Target, a DUF3606 domain-containing protein from Pedobacter: MNNFPSLPNKKSIIDLTDEKAQHYWAARLGTTIEGLKSAIRACQSMEAEEVQAYIQDSARTRKLWAADRAHLFG

Starting antibody Fv, heavy and light chains: VH: QVQLQQSGAELVRPGTSVKMSCKAAGYTFTGNFLGWIKQRPGHGLEWIGDILVNWDDPNYNEKFKVKATLTADTSSVTAYMQLSSLTSEDSAIYYCTRSYKNLLLYWGQGTLVTVSA VL: DIVMTQSPSSLAMSVGQKVTLSCKSSQSLFNSLNQKNRLAWYQQKPGQSPKMLVYFASTRFSGVPDRFIGSGSGTDFTLTISSVQAEDLADYFCQQNLQDPYTFGAGTKLELK

Predicted starting complex, target first:
Amino acid sequence: MNNFPSLPNKKSIIDLTDEKAQHYWAARLGTTIEGLKSAIRACQSMEAEEVQAYIQDSARTRKLWAADRAHLFG
Amino acid sequence: QVQLQQSGAELVRPGTSVKMSCKAAGYTFTGNFLGWIKQRPGHGLEWIGDILVNWDDPNYNEKFKVKATLTADTSSVTAYMQLSSLTSEDSAIYYCTRSYKNLLLYWGQGTLVTVSA
Amino acid sequence: DIVMTQSPSSLAMSVGQKVTLSCKSSQSLFNSLNQKNRLAWYQQKPGQSPKMLVYFASTRFSGVPDRFIGSGSGTDFTLTISSVQAEDLADYFCQQNLQDPYTFGAGTKLELK
Repeated sequence: MNNFPSLPNKKSIIDLTDEKAQHYWAARLGTTIEGLKSAIRACQSMEAEEVQAYIQDSARTRKLWAADRAHLFG
Repeated sequence: QVQLQQSGAELVRPGTSVKMSCKAAGYTFTGNFLGWIKQRPGHGLEWIGDILVNWDDPNYNEKFKVKATLTADTSSVTAYMQLSSLTSEDSAIYYCTRSYKNLLLYWGQGTLVTVSA
Repeated sequence: DIVMTQSPSSLAMSVGQKVTLSCKSSQSLFNSLNQKNRLAWYQQKPGQSPKMLVYFASTRFSGVPDRFIGSGSGTDFTLTISSVQAEDLADYFCQQNLQDPYTFGAGTKLELK
């Protein structure tokens, strides 16, 4: 079961027109404004599905790094 | 279709700065990355960086972070690159590009910069 | 930085011959998110700007003739021109677009005999 909300439109394009839209999209994709910016840059894509997939994968990767660091400093 | 019109050739002296422009036509400027590529004869192609127009938020190849400054003007559909502290190694053709999904789909005609004492 | 190594640096061919250009990366270009190898090929004819030929290793860009064939995966990629034409005289560059900085190979110059 996905912990992230489903995207209702197949070709949803992230809207960065104003601060309100930026906050809406950051919240919708489960990230911060800075996290949204980083993800859009990494994908070079405004397509919500690709950015969401990147954000989800990065969160998983960060959890793996945190676990590895605990071993190194334990 | 999509056209990128770059500013004209520049002949400049070492130690000065130069600012070139890239005007996009034939498509909506918003939501796209405009990038810059350096080409010197015999040195191939180097990615300088890009800018996400909506956020006026540049991203640089670390090699060029001090040399280049990227800006954009959404209202005029124009991206700019300034090169500072010019040396002969900055003599090159500089291309602007429009990227999508990290693909350099469209290229401008290039701006020749010649740094001469 | 991902190092892109192209070979040969130059070659001369007759019209109609098959040409294979090599591009190797210092690390895998496979993107697990979209299952694509992030490798593109560009053609630059004398006095012109580069133009995209192939993206995602094997997908031809719109308007590119069928004789241009991209292949490979991981760290080893090729661009094949199945039957070279006179207008194919150019420099050919590969580029990785997996991670910043997006680096290019040094290019292969194709000349006609």

The site comprised helical target residues, including Lys37, Ile40, Arg41, Glu50, Tyr54 and Arg60, and loop residues, including Leu16 and Gln44 to Glu47. Numbering was sequential along each chain, and positions called heavy or light were the antibody's. All structures, and every verdict on binding, came from computation rather than measurement. The starting Fv, which had no reliable pose on the target, was the first baseline; thereafter the baseline was the best design so far.

Round 1 combined heavy p.Trp55Ile (CDR-H2) and p.Lys101Tyr (CDR-H3), and came out behind in the prediction. An aromatic ring was lost at one position and a positive charge at the other, but neither design docked convincingly, so contacts offered no explanation.

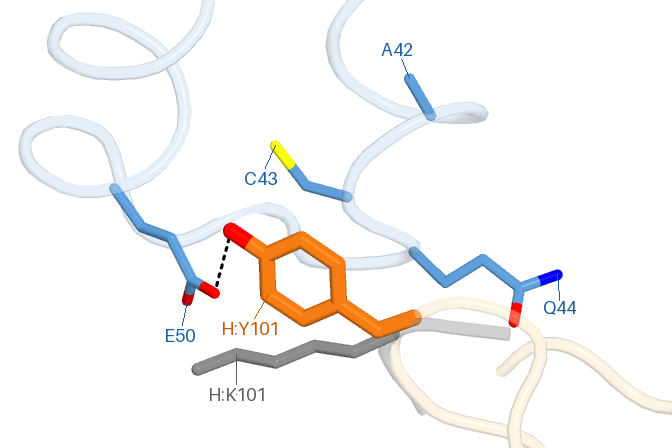
Heavy p.Lys101Tyr near target Ala42, Cys43, Gln44 and Glu50, with the old binder overlaid on the new pose (old side chain gray, new orange, target residues blue). In every panel, a dashed line is a polar contact in that particular model; the discussion ignores those that don't recur across predictions.

In round 2, light p.Leu33Asn (CDR-L1) left the ranking essentially unchanged. A polar amide replaced a hydrophobic side chain, the pose remained uncertain, and leucine was kept.

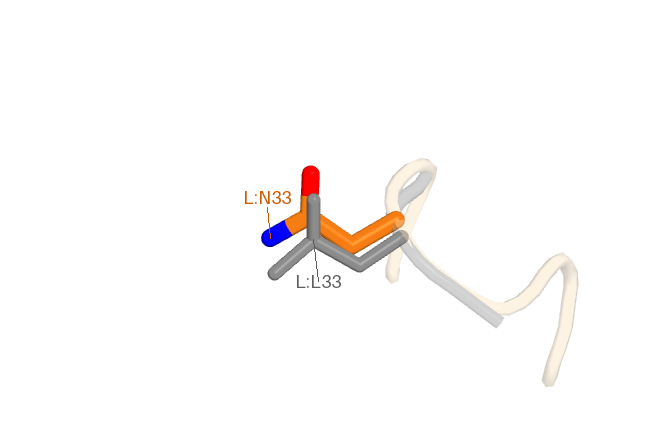
Light p.Leu33Asn, with the old binder overlaid on the new pose and no target residue close enough to draw.

Heavy p.Tyr100Asn (CDR-H3), in round 3, had a neutral predicted effect. Without a defined interface, removing the ring said little about its value, and tyrosine stayed.

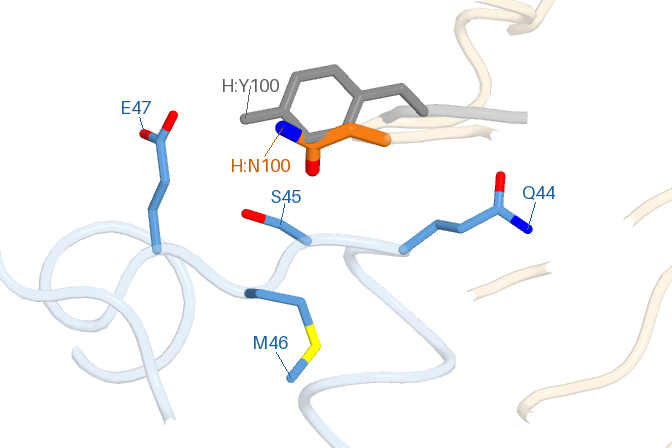
Heavy p.Tyr100Asn beside target Gln44, Ser45, Met46 and Glu47.

Round 4 introduced heavy p.Ser99Thr (CDR-H3), which ranked about level with the baseline. The added methyl group did not settle the pose and was not retained.

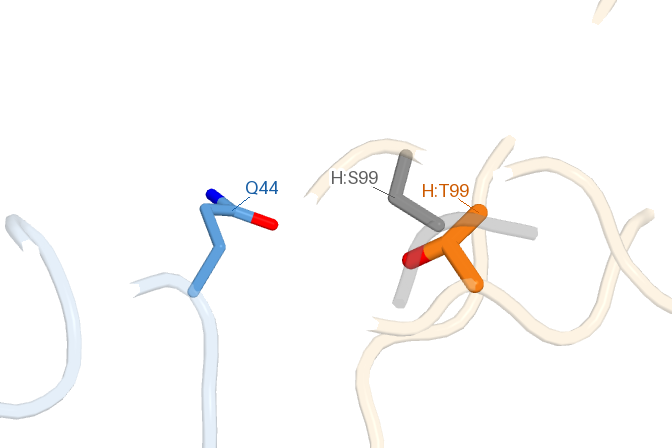
Heavy p.Ser99Thr beside target Gln44.

With heavy p.Leu52Trp (CDR-H2) in round 5, the modelled interface improved. A credible pose emerged, with tryptophan resting against target Leu16, Lys37 and Ile40. The broad indole probably anchored the Fv by covering these hydrophobic side chains and the aliphatic stem of the lysine. This design became the baseline.

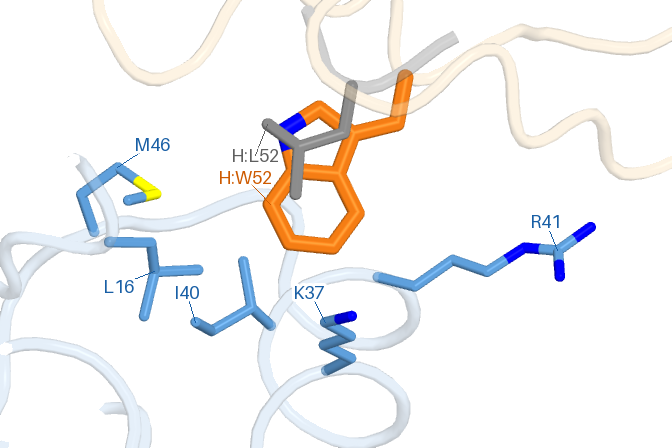
Heavy p.Leu52Trp among target Leu16, Lys37, Ile40, Arg41 and Met46.

Round 6 tested heavy p.Phe33Val (CDR-H1), and the predicted effect was strongly negative. Phenylalanine had lain against target Gln44; with valine, the pose was no longer dependable. A short, branched side chain presumably could not replace the flat surface of the ring.

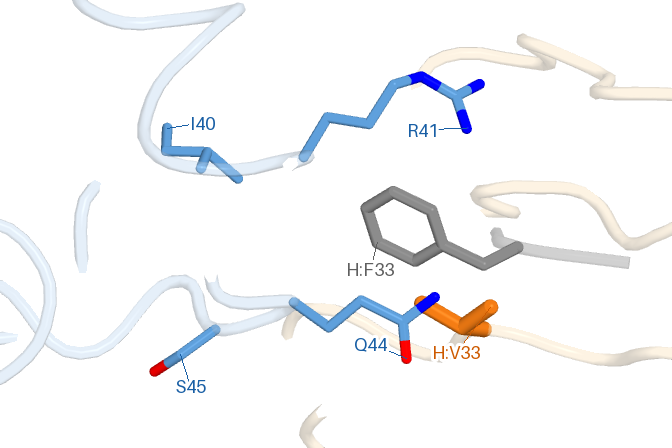
Heavy p.Phe33Val near target Ile40, Arg41, Gln44 and Ser45.

In round 7, heavy p.Pro58Leu (CDR-H2) with p.Asn102Asp (CDR-H3) ranked far worse. Heavy Pro58 had made a backbone hydrogen bond to target Arg41, while heavy Asn102 had hydrogen-bonded to target Gln44 and the backbone of Ala42. The variant lacked a reliable pose. Aspartate cannot donate a side-chain hydrogen bond to a carbonyl, and leucine may have loosened CDR-H2, but the two effects were not separated.

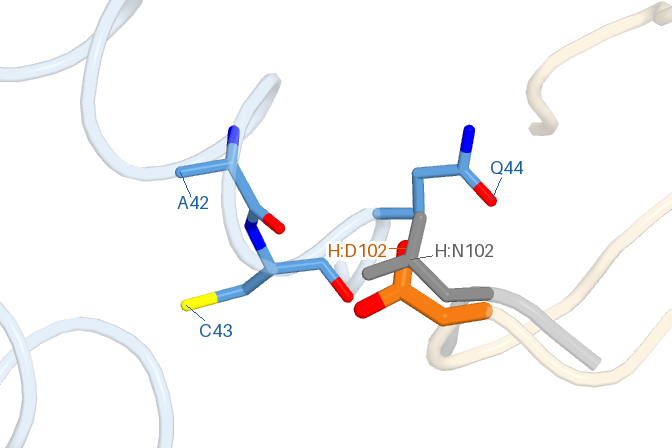
Heavy p.Asn102Asp near target Ala42, Cys43 and Gln44, with the variant overlaid on the earlier pose.

Heavy p.Phe33Leu and p.Asn59Lys (CDR-H2), paired in round 8, made the Fv less likely to bind, by the model. Docking again became uncertain. The ring against target Gln44 was gone, and a positive charge replaced an asparagine that had grazed target Arg41; either could have been responsible.

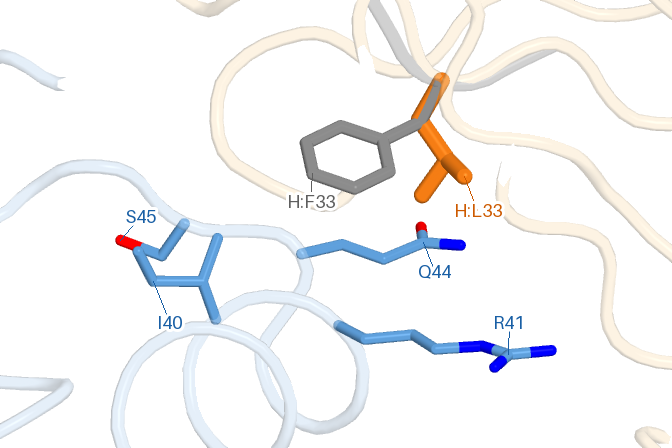
Heavy p.Phe33Leu near target Ile40, Arg41, Gln44 and Ser45, with the variant overlaid on the earlier pose.

Round 9 joined heavy p.Thr30Ser (CDR-H1) to p.Lys101Asn and came out behind in the prediction. Heavy Thr30 had only brushed target Met46, whereas heavy Lys101 had formed salt bridges with target Glu47 and Glu50 and a main-chain hydrogen bond with Gln44. No clear pose survived. Loss of the charge was the likelier cause, although it was not isolated.

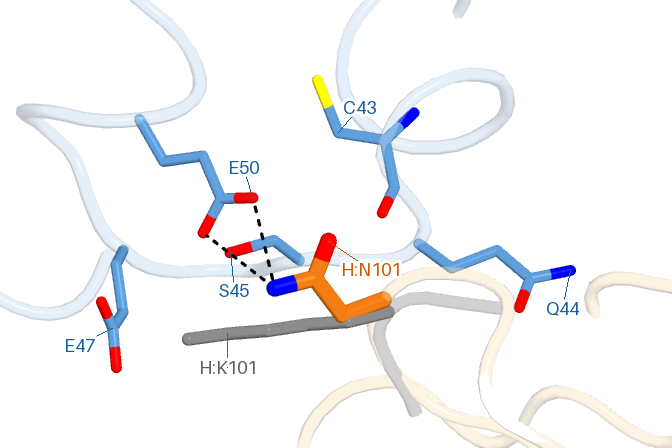
Heavy p.Lys101Asn near target Gln44, Ser45, Glu47 and Glu50.

In round 10, heavy p.Phe33Ile with p.Asn54Glu (CDR-H2) ranked worse, and the pose became unreliable. Heavy Asn54 had made no persistent contact, though its new charge may have mattered. Like valine and leucine, isoleucine lacked the ring that had met target Gln44, suggesting that hydrophobicity alone was insufficient there.

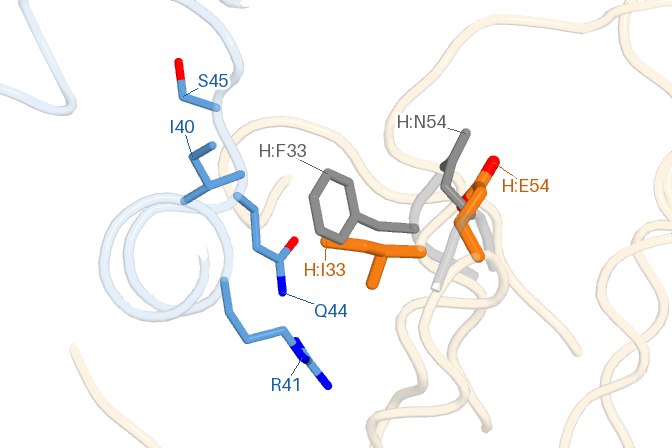
Heavy p.Phe33Ile and p.Asn54Glu, shown with target Ile40, Arg41, Gln44 and Ser45.

Round 11 brought heavy p.Gly31Pro (CDR-H1) and light p.Asn31Asp (CDR-L1), and the predicted effect was positive. Glycine had scarcely reached target Met46, but proline nestled against Ile40, Gln44, Ser45 and Met46, plausibly adding surface while stiffening its loop. Heavy Phe33 and Trp52 gained packing against target Arg41, and heavy Tyr100 lost its packing against target Ser45. Light position 31 had no lasting contact in either form. Credit could not be divided, and both substitutions entered the baseline.

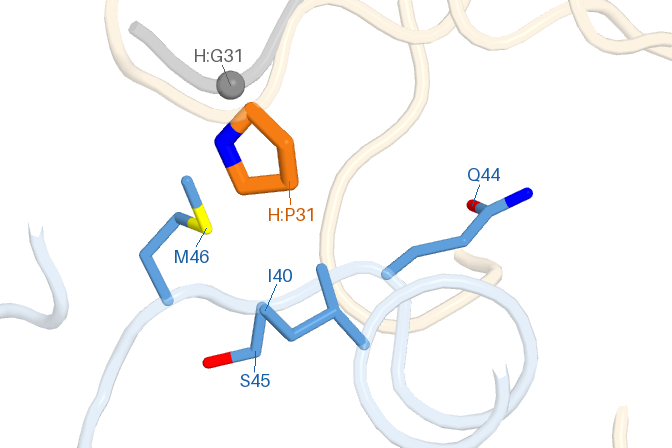
Heavy p.Gly31Pro beside target Ile40, Gln44, Ser45 and Met46.

With heavy p.Lys101Gly in round 12, the modelled interface deteriorated sharply, leaving no trustworthy pose. The deleted side chain had lain along target Ser45 and Glu50 and paired with Glu47 and Glu50. This isolated change supported a need for a long, positive residue, although glycine's flexibility may also have disturbed the main-chain bond to target Gln44.

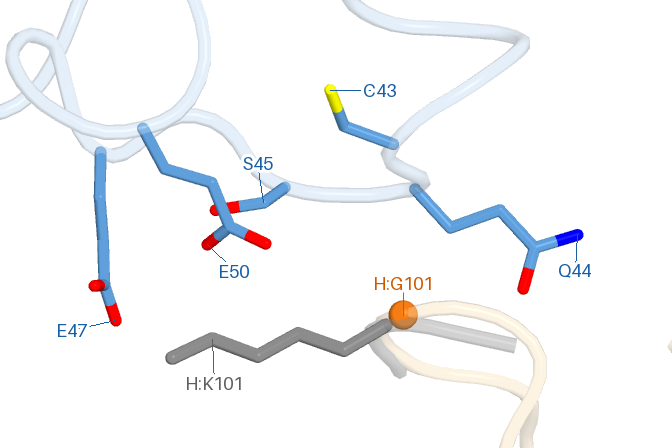
Heavy p.Lys101Gly near target Gln44, Ser45, Glu47 and Glu50, with the variant overlaid on the earlier pose.

Round 13 paired heavy p.Asn59Val with light p.Asp100Leu (CDR-L3) and came out ahead in the prediction. Neither old residue had touched the target consistently. Valine packed against target Arg41, probably suiting its aliphatic stem, while leucine made no stable contact. Heavy Asp50 gained a backbone hydrogen bond to target Arg41, and heavy Asn102 lost a hydrogen bond to target Gln44. Both substitutions were carried forward, their separate contributions unknown.

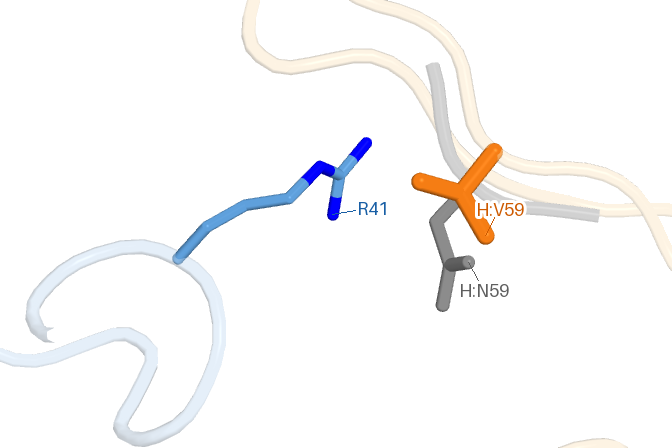
Heavy p.Asn59Val beside target Arg41.

Heavy p.Ser99Tyr, in round 14, ranked much worse. Serine's hydrogen bond to target Gln44 gave way to packing by the ring. Heavy Asn102 regained its bond to that glutamine, but heavy Asp50 lost its hydrogen bonds to target Arg41 and Gln44, and heavy Trp52 no longer packed against target Arg41. The bulky side chain seemed to crowd a polar network suited to a small one.

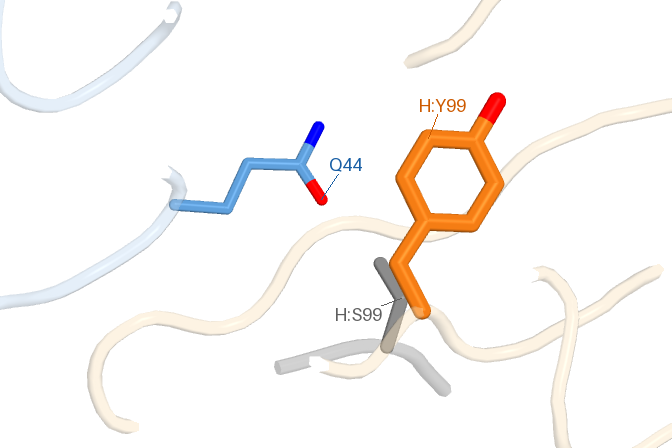
Heavy p.Ser99Tyr beside target Gln44.

In round 15, light p.Leu33Glu with p.Tyr102Phe (CDR-L3) had a negative predicted effect. Leucine had covered target Ala53, Tyr54 and Asp57; glutamate met only Asp57, bringing like charges together. Light position 102 lost its marginal contact with target Gln44. Repulsion and reduced packing offered a plausible explanation, though neither substitution was tested alone.

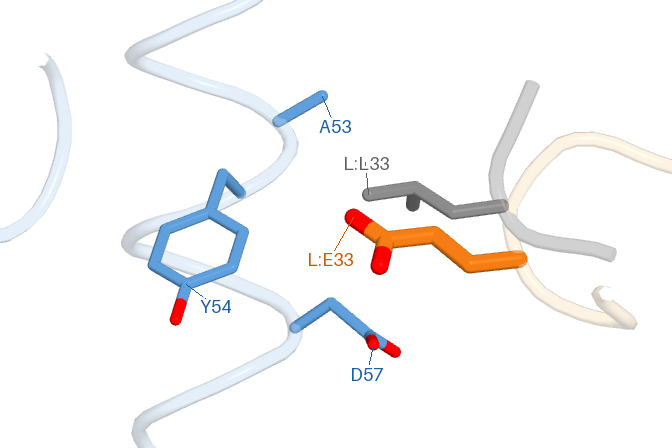
Light p.Leu33Glu near target Ala53, Tyr54 and Asp57.

Round 16 introduced light p.Leu98Tyr (CDR-L3), which made the Fv more likely to bind, by the model. Leucine had lacked a regular partner, whereas tyrosine packed against target Arg60 and Lys63 and made a backbone hydrogen bond to Arg60. Aromatic rings often sit well along such long, basic side chains. New packing also joined heavy Val59 to target Ala66, heavy Asn102 to target Leu64, and light Asp31 to target Arg60. This design became the baseline.

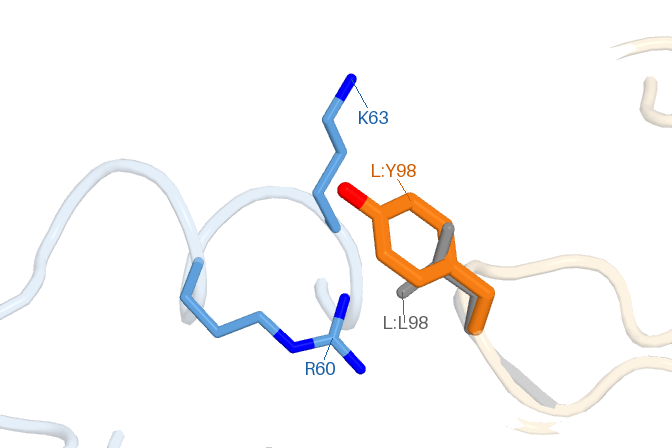
Light p.Leu98Tyr beside target Arg60 and Lys63, with the old binder overlaid on the new pose.

In round 17, heavy p.Trp52Leu with p.Lys101Arg came out far behind in the prediction. Tryptophan had spanned target Leu16, Lys37, Ile40 and Arg41, but leucine only skimmed the latter pair. Arginine preserved the salt bridges and main-chain bond, though not lysine's packing against target Ser45 and Glu50. The pose shifted: heavy Phe33 and Trp55 met target Ile40, while the packing gained against target Arg60, Leu64 and Ala66 by light Asp31, heavy Asn102 and heavy Val59, respectively, disappeared. Round 5 pointed to the missing indole, without excluding a cost from arginine.

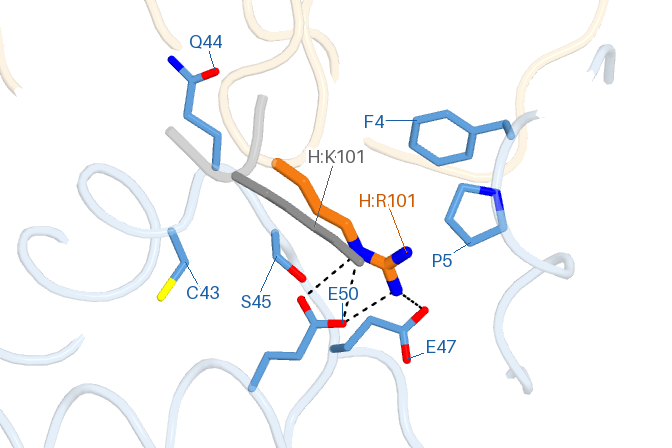
Heavy p.Lys101Arg near target Gln44, Ser45, Glu47 and Glu50.

With heavy p.Pro31Glu in round 18, the modelled interface deteriorated. Glutamate kept the contact with target Met46 but not those with Gln44 and Ser45. Heavy Asn102 gained a hydrogen bond to the backbone of target Cys43, yet heavy Val59, Lys101 and Asn102 each lost packing. A flexible, charged residue apparently fitted this loop less well than compact proline.

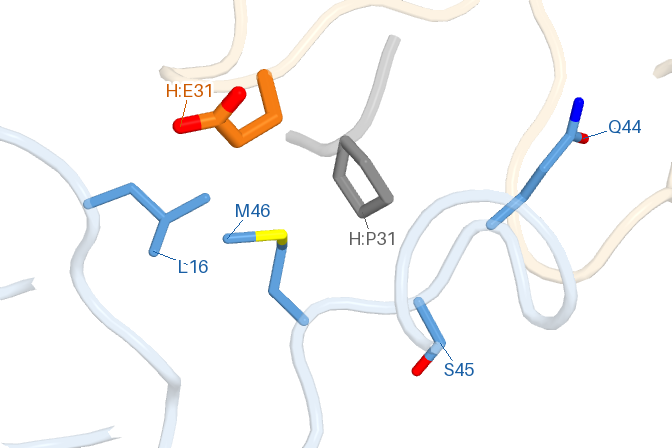
Heavy p.Pro31Glu near target Leu16, Gln44, Ser45 and Met46.

The best design overall was that of round 16, which ranked far better than the start and had a confidently predicted interface. It carried heavy p.Gly31Pro, p.Leu52Trp and p.Asn59Val, and light p.Asn31Asp, p.Leu98Tyr and p.Asp100Leu.

Its sequence was: VH: QVQLQQSGAELVRPGTSVKMSCKAAGYTFTPNFLGWIKQRPGHGLEWIGDIWVNWDDPVYNEKFKVKATLTADTSSVTAYMQLSSLTSEDSAIYYCTRSYKNLLLYWGQGTLVTVSA VL: DIVMTQSPSSLAMSVGQKVTLSCKSSQSLFDSLNQKNRLAWYQQKPGQSPKMLVYFASTRFSGVPDRFIGSGSGTDFTLTISSVQAEDLADYFCQQNYQLPYTFGAGTKLELK

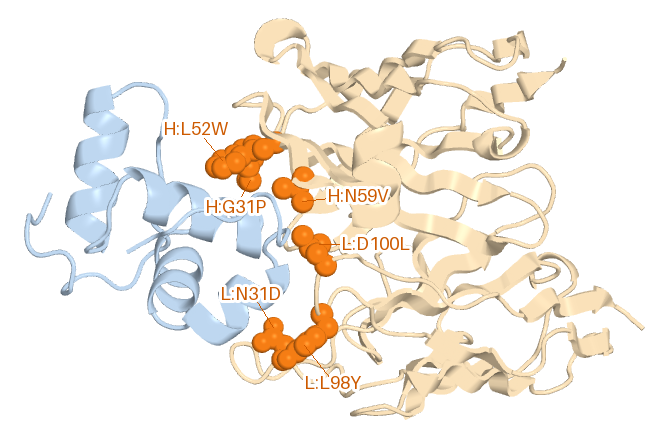
The whole final complex, with the target pale blue, the binder pale orange and side chains differing from the start as orange spheres.

Against this target, the predictions favored a large aromatic at heavy 52, covering target Leu16, Lys37, Ile40 and Arg41. Around the target's Gln44 loop they favored proline at heavy 31, an aromatic ring at heavy 33, a small hydrogen-bonding residue at heavy 99 and, less certainly, an amide at heavy 102. Charges were largely complementary, with heavy Lys101 facing target Glu47 and Glu50, heavy Asp50 and Asp57 facing target Arg41, and light Asp31 facing target Arg60. Tyrosine at light 98 extended the interface over target Arg60 and Lys63. Hydrophobic residues at heavy 59, light 33 and light 100 met target Arg41, Tyr54 and Leu64, respectively, in the final model, although their support came from paired substitutions. The predictions disfavored shrinking the heavy-chain aromatics at 33 and 52, removing the charge at heavy 101, adding bulk at heavy 99, and placing glutamate at heavy 31 or, more tentatively, opposite target Asp57.